# Binder variants against a TPM domain-containing protein

The target was a TPM domain-containing protein from Chitinophagaceae, possibly a single domain of it: MGLLPFTIKKSIFTAEETQRIVSAIRTSEQKTSGEIRVFIEAKNTYVSPMDRAVEVFAHLKMEQTDHRNGVLLYIAHKHHEVALFADEGIYQKAGAEFWNKEVTNMIANFRDNHLPEGIIQCVLDVGEALAAAFPYIPTEDKNELPDDIVFGKL

The starting design was a 92-residue minibinder: DEKLEKIKKLVKELVKEYGFKDAKVKDGDEVEEGAYFVEIQFGNSSLKLKLNKKKWKKRRKIVRKVHEKVKELYEDDPDLWIAYEFGPPRSV

Folding the sequences together gives this model.
Amino acid sequence: MGLLPFTIKKSIFTAEETQRIVSAIRTSEQKTSGEIRVFIEAKNTYVSPMDRAVEVFAHLKMEQTDHRNGVLLYIAHKHHEVALFADEGIYQKAGAEFWNKEVTNMIANFRDNHLPEGIIQCVLDVGEALAAAFPYIPTEDKNELPDDIVFGKL
Amino acid sequence: DEKLEKIKKLVKELVKEYGFKDAKVKDGDEVEEGAYFVEIQFGNSSLKLKLNKKKWKKRRKIVRKVHEKVKELYEDDPDLWIAYEFGPPRSV
Repeated sequence: MGLLPFTIKKSIFTAEETQRIVSAIRTSEQKTSGEIRVFIEAKNTYVSPMDRAVEVFAHLKMEQTDHRNGVLLYIAHKHHEVALFADEGIYQKAGAEFWNKEVTNMIANFRDNHLPEGIIQCVLDVGEALAAAFPYIPTEDKNELPDDIVFGKL
Repeated sequence: DEKLEKIKKLVKELVKEYGFKDAKVKDGDEVEEGAYFVEIQFGNSSLKLKLNKKKWKKRRKIVRKVHEKVKELYEDDPDLWIAYEFGPPRSV
């Protein structure tokens, strides 16, 4: 269940758009041991989105993967600010050119008011990079599904 | 475009002031191989800033200053987008 109907009063996405984003995250995570999270809020309360993304990453405990392969997409949509933060296990393996291309493509979609499409494409691309570097090993481990997309307020 | 040229000049002065003499500030059309840590976009035009991969704490300080100055000038401009891609200190 990726929707939080009681805690999100002014979601910028329809239920269908939210479900599409959640589905992309879940599909990608099924291929890898890495984690992908999308954190969306109206406004950045820190000096820069880089600072906010570092704080969100820590709050969500995303550094606690076995392979340090968590990836956070942070968006402050009213400020037109984006941060794509990748943990040390995946950052170098995907390479700097990959991360730059993902940000550039995502902004192009956002500028055209295609926020869900930009997010989804980035998630799918990150998912493929994670799958190549950290393939999912299907054990009997229960697949716990935390909130894959988080709307504001930590 | 003149907004990006103004920002380009501002960023070059800030990176010099903070000791990032190796920083590269490029128009989006002049993309070189390598990571760019900040992209600033107005309409269809962009400016990319690549900072020295080491010196994480210094990179965060200059990023804060660049961010503050760009927003001070253009925060109400609907065409402005600012994006970051980065890893933790040890990944760069």

The binder's third strand paired with the target strand running from H80 to A86. On one side, the binder's second helix covered target V47 to V54; on the other, its sheet met the target helix bearing W99, V103 and I107. All structures and binding effects described here were computed, not measured. Each variant was compared with the baseline, the best design up to that point.

## 1. L80->R and I82->A

Binder L80, in the loop before the third strand, hydrogen-bonded through its backbone to target H80, while binder I82 paired with target H80 and V82. The variant scored far below the baseline and had no reliable placement on the target. Both contacts had been main-chain ones, so the lost hydrophobic side chains may have been holding the strand in position. Neither replacement could be blamed individually.

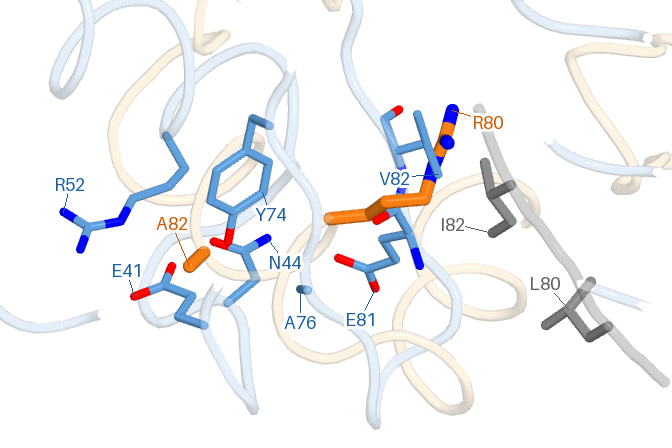
L80->R and I82->A overlaid on the baseline pose near target E81 and V82, with old side chains gray, new ones orange and target residues blue. Dashes in these pictures mark polar contacts in a single prediction; some don't hold up in repeat predictions, and the text doesn't count them.

## 2. V63->S

In the binder's second helix, V63 rested against target M50. Computed binding was essentially unchanged, and valine stayed. Serine still touched M50, and binder V38 now reached it too, which may have offset the smaller, more polar side chain.

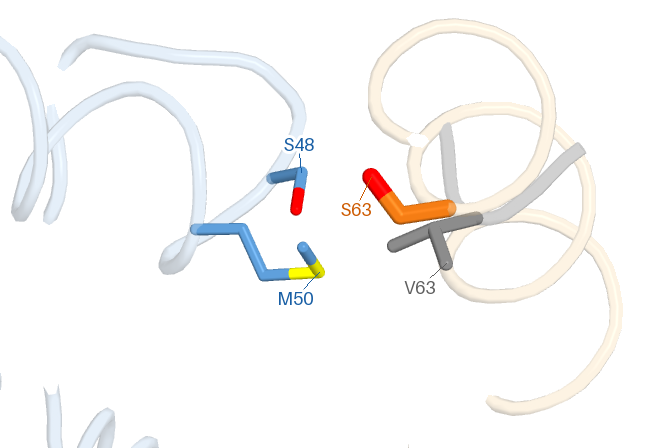
V63->S beside target S48 and M50.

## 3. H67->F

A turn further along, binder H67 lay against target S48, P49 and E81, hydrogen-bonding to E81 and the V47 backbone. The replacement was predicted to destabilize the complex. Phenylalanine kept the packing on S48 and P49 but could make neither hydrogen bond, suggesting that this pocket needed the ring's polar atoms.

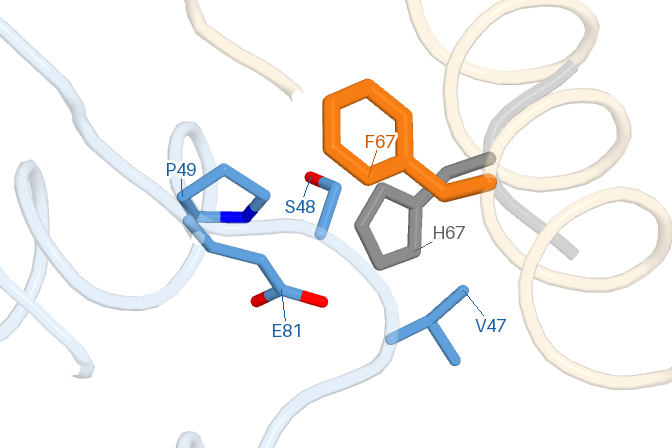
H67->F among target V47, S48, P49 and E81.

## 4. F86->M and P88->H

Both positions lay in the binder's third strand. F86 packed against target M50, A53, V54 and F85, and P88 against target F85, D87 and E88. This variant was expected to be a stronger binder and became the baseline.

Methionine kept the strand pairing but, of that packing, retained only M50. Histidine lay against target F57 and F85 and formed backbone hydrogen bonds with target A86 and E88. Unlike proline, it has an amide hydrogen to donate, so extended pairing was a plausible explanation, although this variant alone could not separate the replacements.

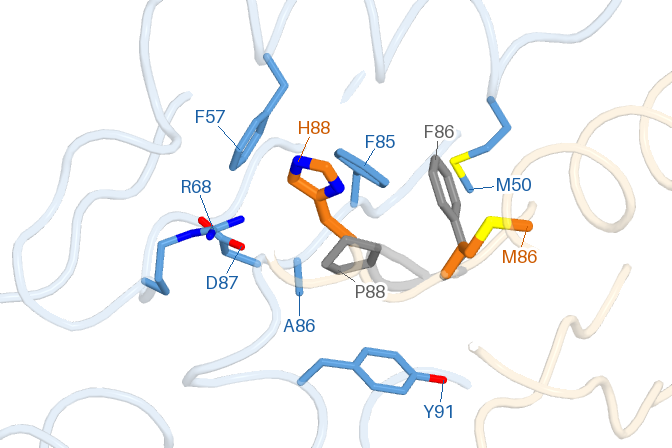
F86->M and P88->H near target M50, F57, F85 and A86.

## 5. H67->Q and H88->K

Binder H67 contacted target S48, P49 and E81, while the new H88 packed on target F57 and F85 and extended the sheet. The predicted effect was negative, so both histidines remained. Glutamine kept the hydrogen bond to E81 but lost P49, and lysine merely grazed target A86 and E88. Flexible chains probably fitted less well than flat rings, at either or both positions.

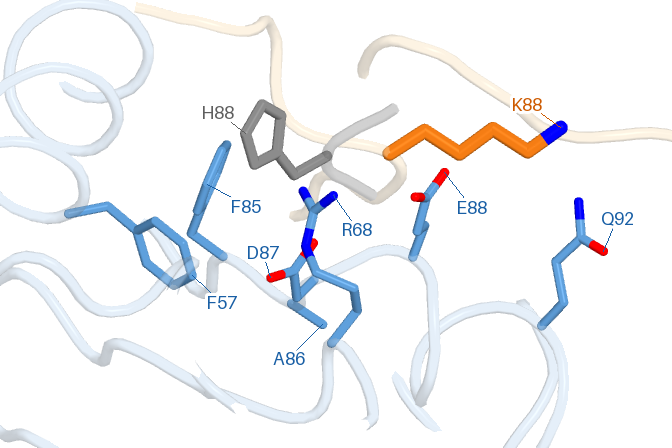
H88->K near target F57, R68, F85 and E88.

## 6. P78->T

Binder P78 sat in the loop before the third strand, its backbone hydrogen-bonded to target H80. Computed binding went up, and T78 was carried forward. Threonine made the same bond and added nothing, so the contacts did not explain the gain; removing proline may have relaxed the loop.

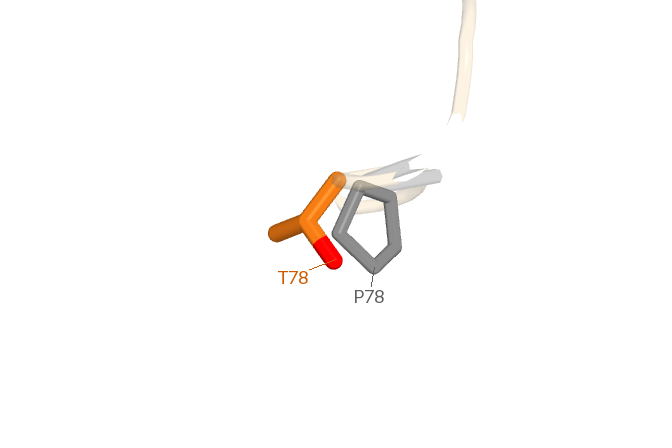
P78->T, with no target residue close enough to draw.

## 7. L80->A and P89->R

These loop residues flanked the binder's third strand, L80 now only brushing target H79 and H80, and P89 skimming target E88. Predicted binding fell sharply, with no dependable pose, and the pair was discarded. So little direct contact was at stake that a change in the binder's own conformation seemed the likelier cause.

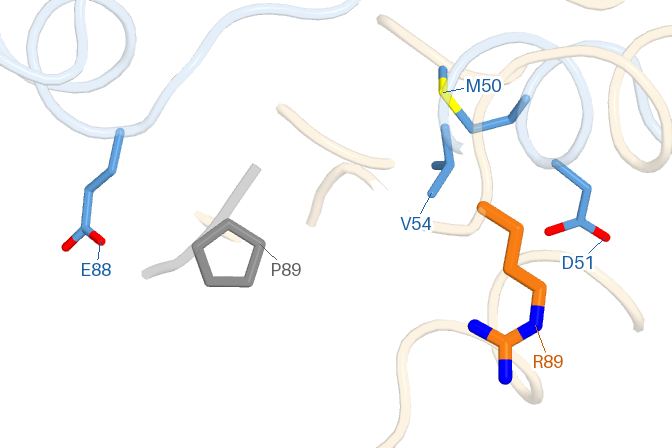
P89->R overlaid on the baseline pose near target M50, D51, V54 and E88.

## 8. L80->A and Y84->F

Binder L80 lay at the margin of the interface, whereas Y84, mid-strand, packed on target P49 and paired with target V82 and L84. The variant scored below the baseline. F84 preserved those contacts and A80 made a backbone hydrogen bond to target H80, leaving no obvious cause. Since a pose survived with A80, the previous collapse probably involved P89->R.

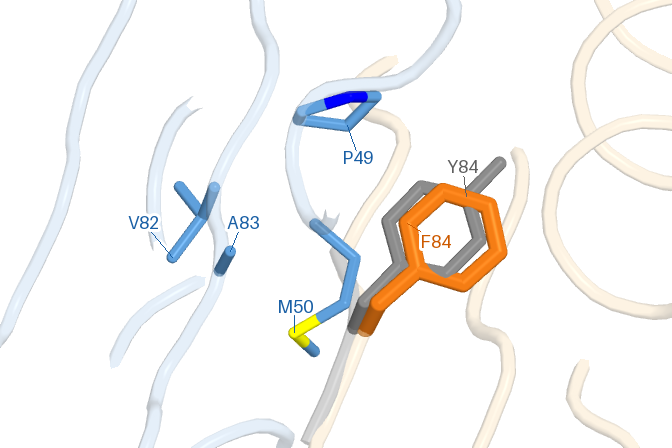
Y84->F beside target P49, M50, V82 and A83.

## 9. A83->Y

Binder A83 pointed from the third strand toward target I107. The predicted effect was strongly negative, and no convincing complex emerged. There was probably no room for a tyrosine ring between the paired strands and the target helix.

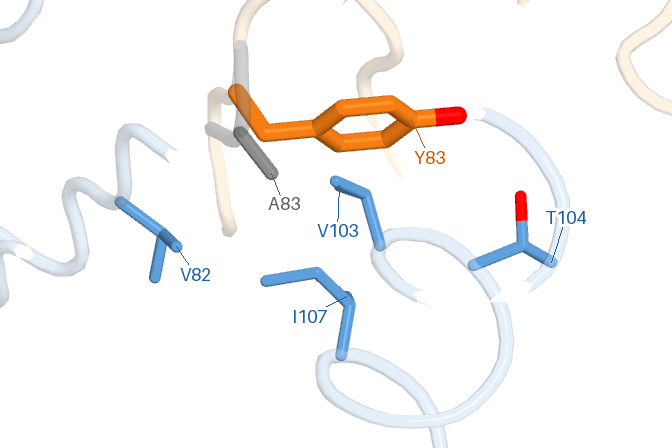
A83->Y facing target V82, V103, T104 and I107.

## 10. A35->S and G43->P

Binder A35, in the first strand, lightly touched target Y91 and A96; binder G43, in the following loop, just reached target R111. This variant was expected to be a much weaker binder, and its position on the target was uncertain. Proline cannot adopt many of glycine's backbone angles and may have distorted the turn, though serine could also have contributed.

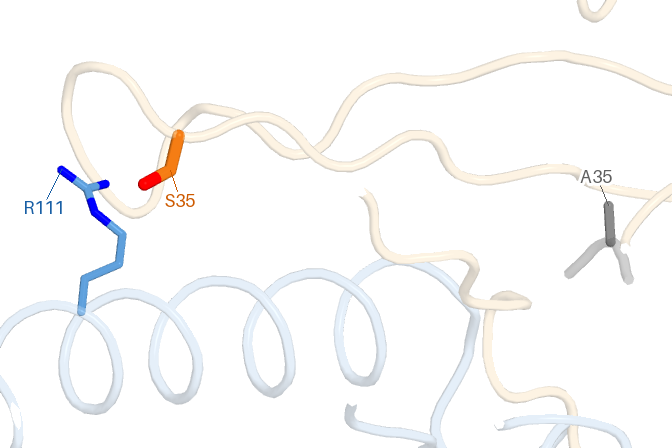
A35->S overlaid on the baseline pose, with target R111 drawn.

## 11. M86->F

Binder M86 packed on target M50 and F85, and this replacement restored the original residue. It was predicted to stabilize the complex and entered the baseline. Phenylalanine also reached target V54, while binder Y36, V38 and W56 gained contact with M50. The ring apparently filled this hydrophobic patch better, implying that H88 had supplied the gain in variant 4.

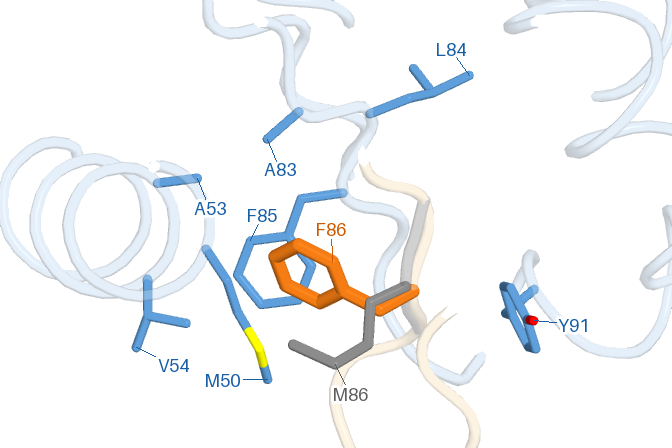
M86->F among target M50, A53, V54 and F85.

## 12. V31->M and P89->A

Both binder residues were in peripheral loops, V31 grazing target Q92 and P89 grazing target R68 and E88. Computed binding went down steeply, and neither replacement was kept. M31 reached target A96, but A89 made no lasting contact, and binder Y36 and Y84 lost target M50. As in variant 7, removing P89 may have loosened the strand's end, but it was never replaced alone.

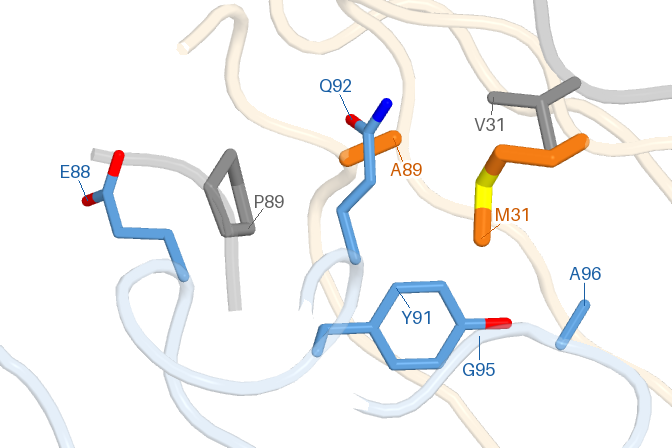
V31->M and P89->A near target E88, Q92 and A96.

## 13. R60->Y

From the binder's second helix, R60 lay across target M50 and formed a salt bridge with D51. The variant scored far below the baseline and lacked a trustworthy pose. Arginine offers both an aliphatic stem for the methionine and a charged tip for the aspartate, a combination that tyrosine presumably could not match.

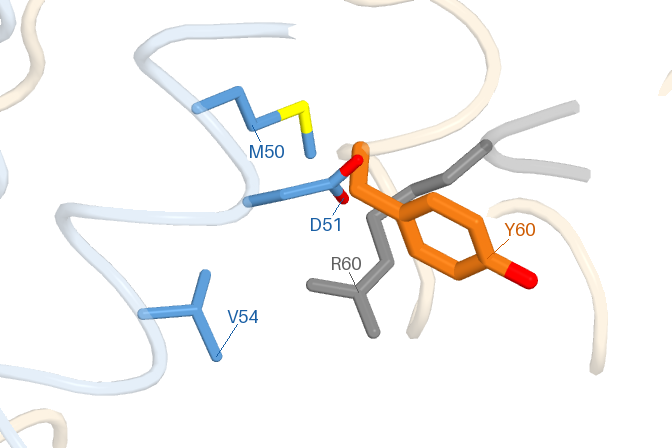
R60->Y overlaid on the baseline pose near target M50, D51 and V54.

## 14. L80->T

Binder L80 again had a backbone hydrogen bond to target H80. The predicted effect was negligible, and leucine was retained. Threonine only brushed H80, while binder K71 gained a salt bridge to target E81. Leucine itself thus appeared dispensable here.

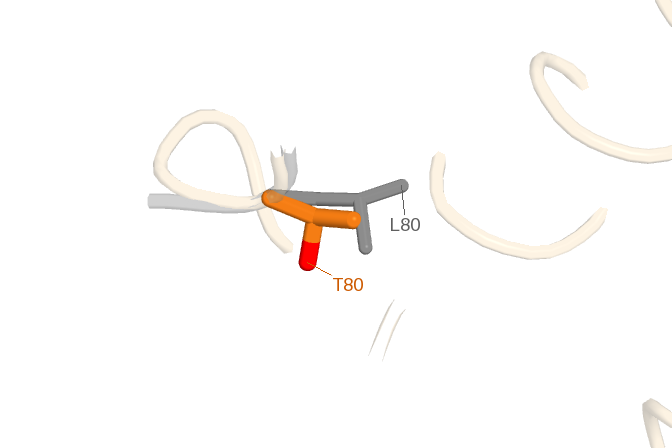
L80->T, with no target residue near enough to show.

## 15. R64->W

Binder R64, a helical turn from R60, packed on target V47 and D51 and also formed a salt bridge with D51. The replacement was predicted to destabilize the complex severely and was dropped. Tryptophan spread over target V47, S48 and P49 but gave up D51, and binder W56 lost target V54. The added packing apparently could not make up for the missing charge pair.

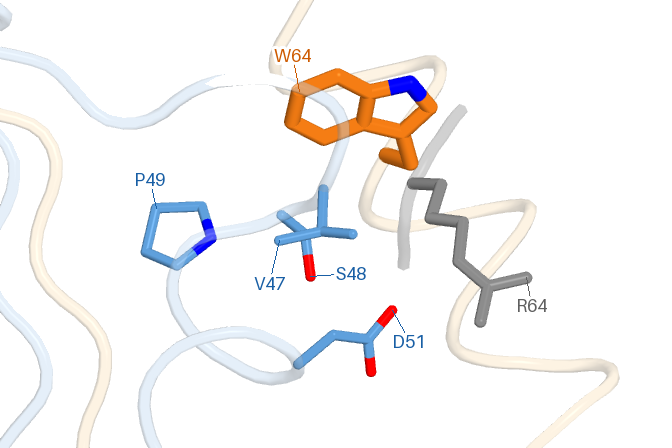
R64->W beside target V47, S48, P49 and D51.

## The final design

Variant 11 was the best overall, differing from the start only by P78->T and P88->H: DEKLEKIKKLVKELVKEYGFKDAKVKDGDEVEEGAYFVEIQFGNSSLKLKLNKKKWKKRRKIVRKVHEKVKELYEDDTDLWIAYEFGHPRSV

It had a confidently modelled interface and was expected to be a much stronger binder than the starting design.

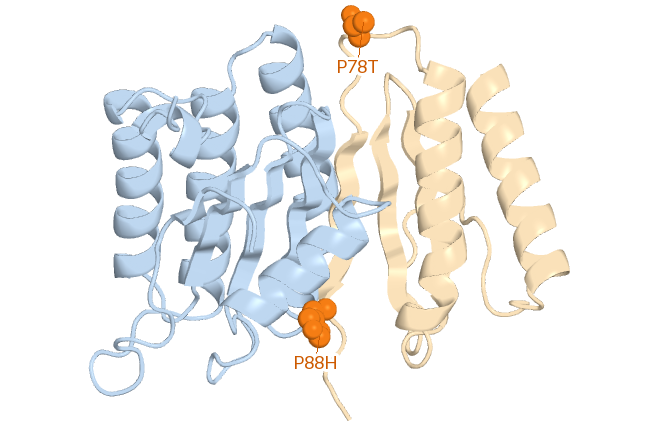
The final complex, with the target pale blue, the binder pale orange and side chains that differ from the start as orange spheres.

## What the target wants

The predictions favor a binder strand paired with the target backbone from H80 through E88, with histidine rather than proline at binder position 88 to extend the pairing and cover target F57 and F85. They favor phenylalanine at binder 86 against target M50, V54 and F85, and a small residue at binder 83 facing target I107. Binder W81 also packed broadly around target V82, I107 and F110, though it was never varied.

On the binder helix, the models prefer arginines at 60 and 64 for target D51, and histidine at 67 to combine packing on target P49 with a hydrogen bond to target E81. Threonine is favored over proline at binder 78, while serine at 63 and threonine at 80 appear tolerated.

The changes to avoid are bulk at binder 83 and aromatic replacements for those arginines or H67. Binder G43, I82, Y84 and P89 are also best left alone, although that evidence comes only from paired replacements.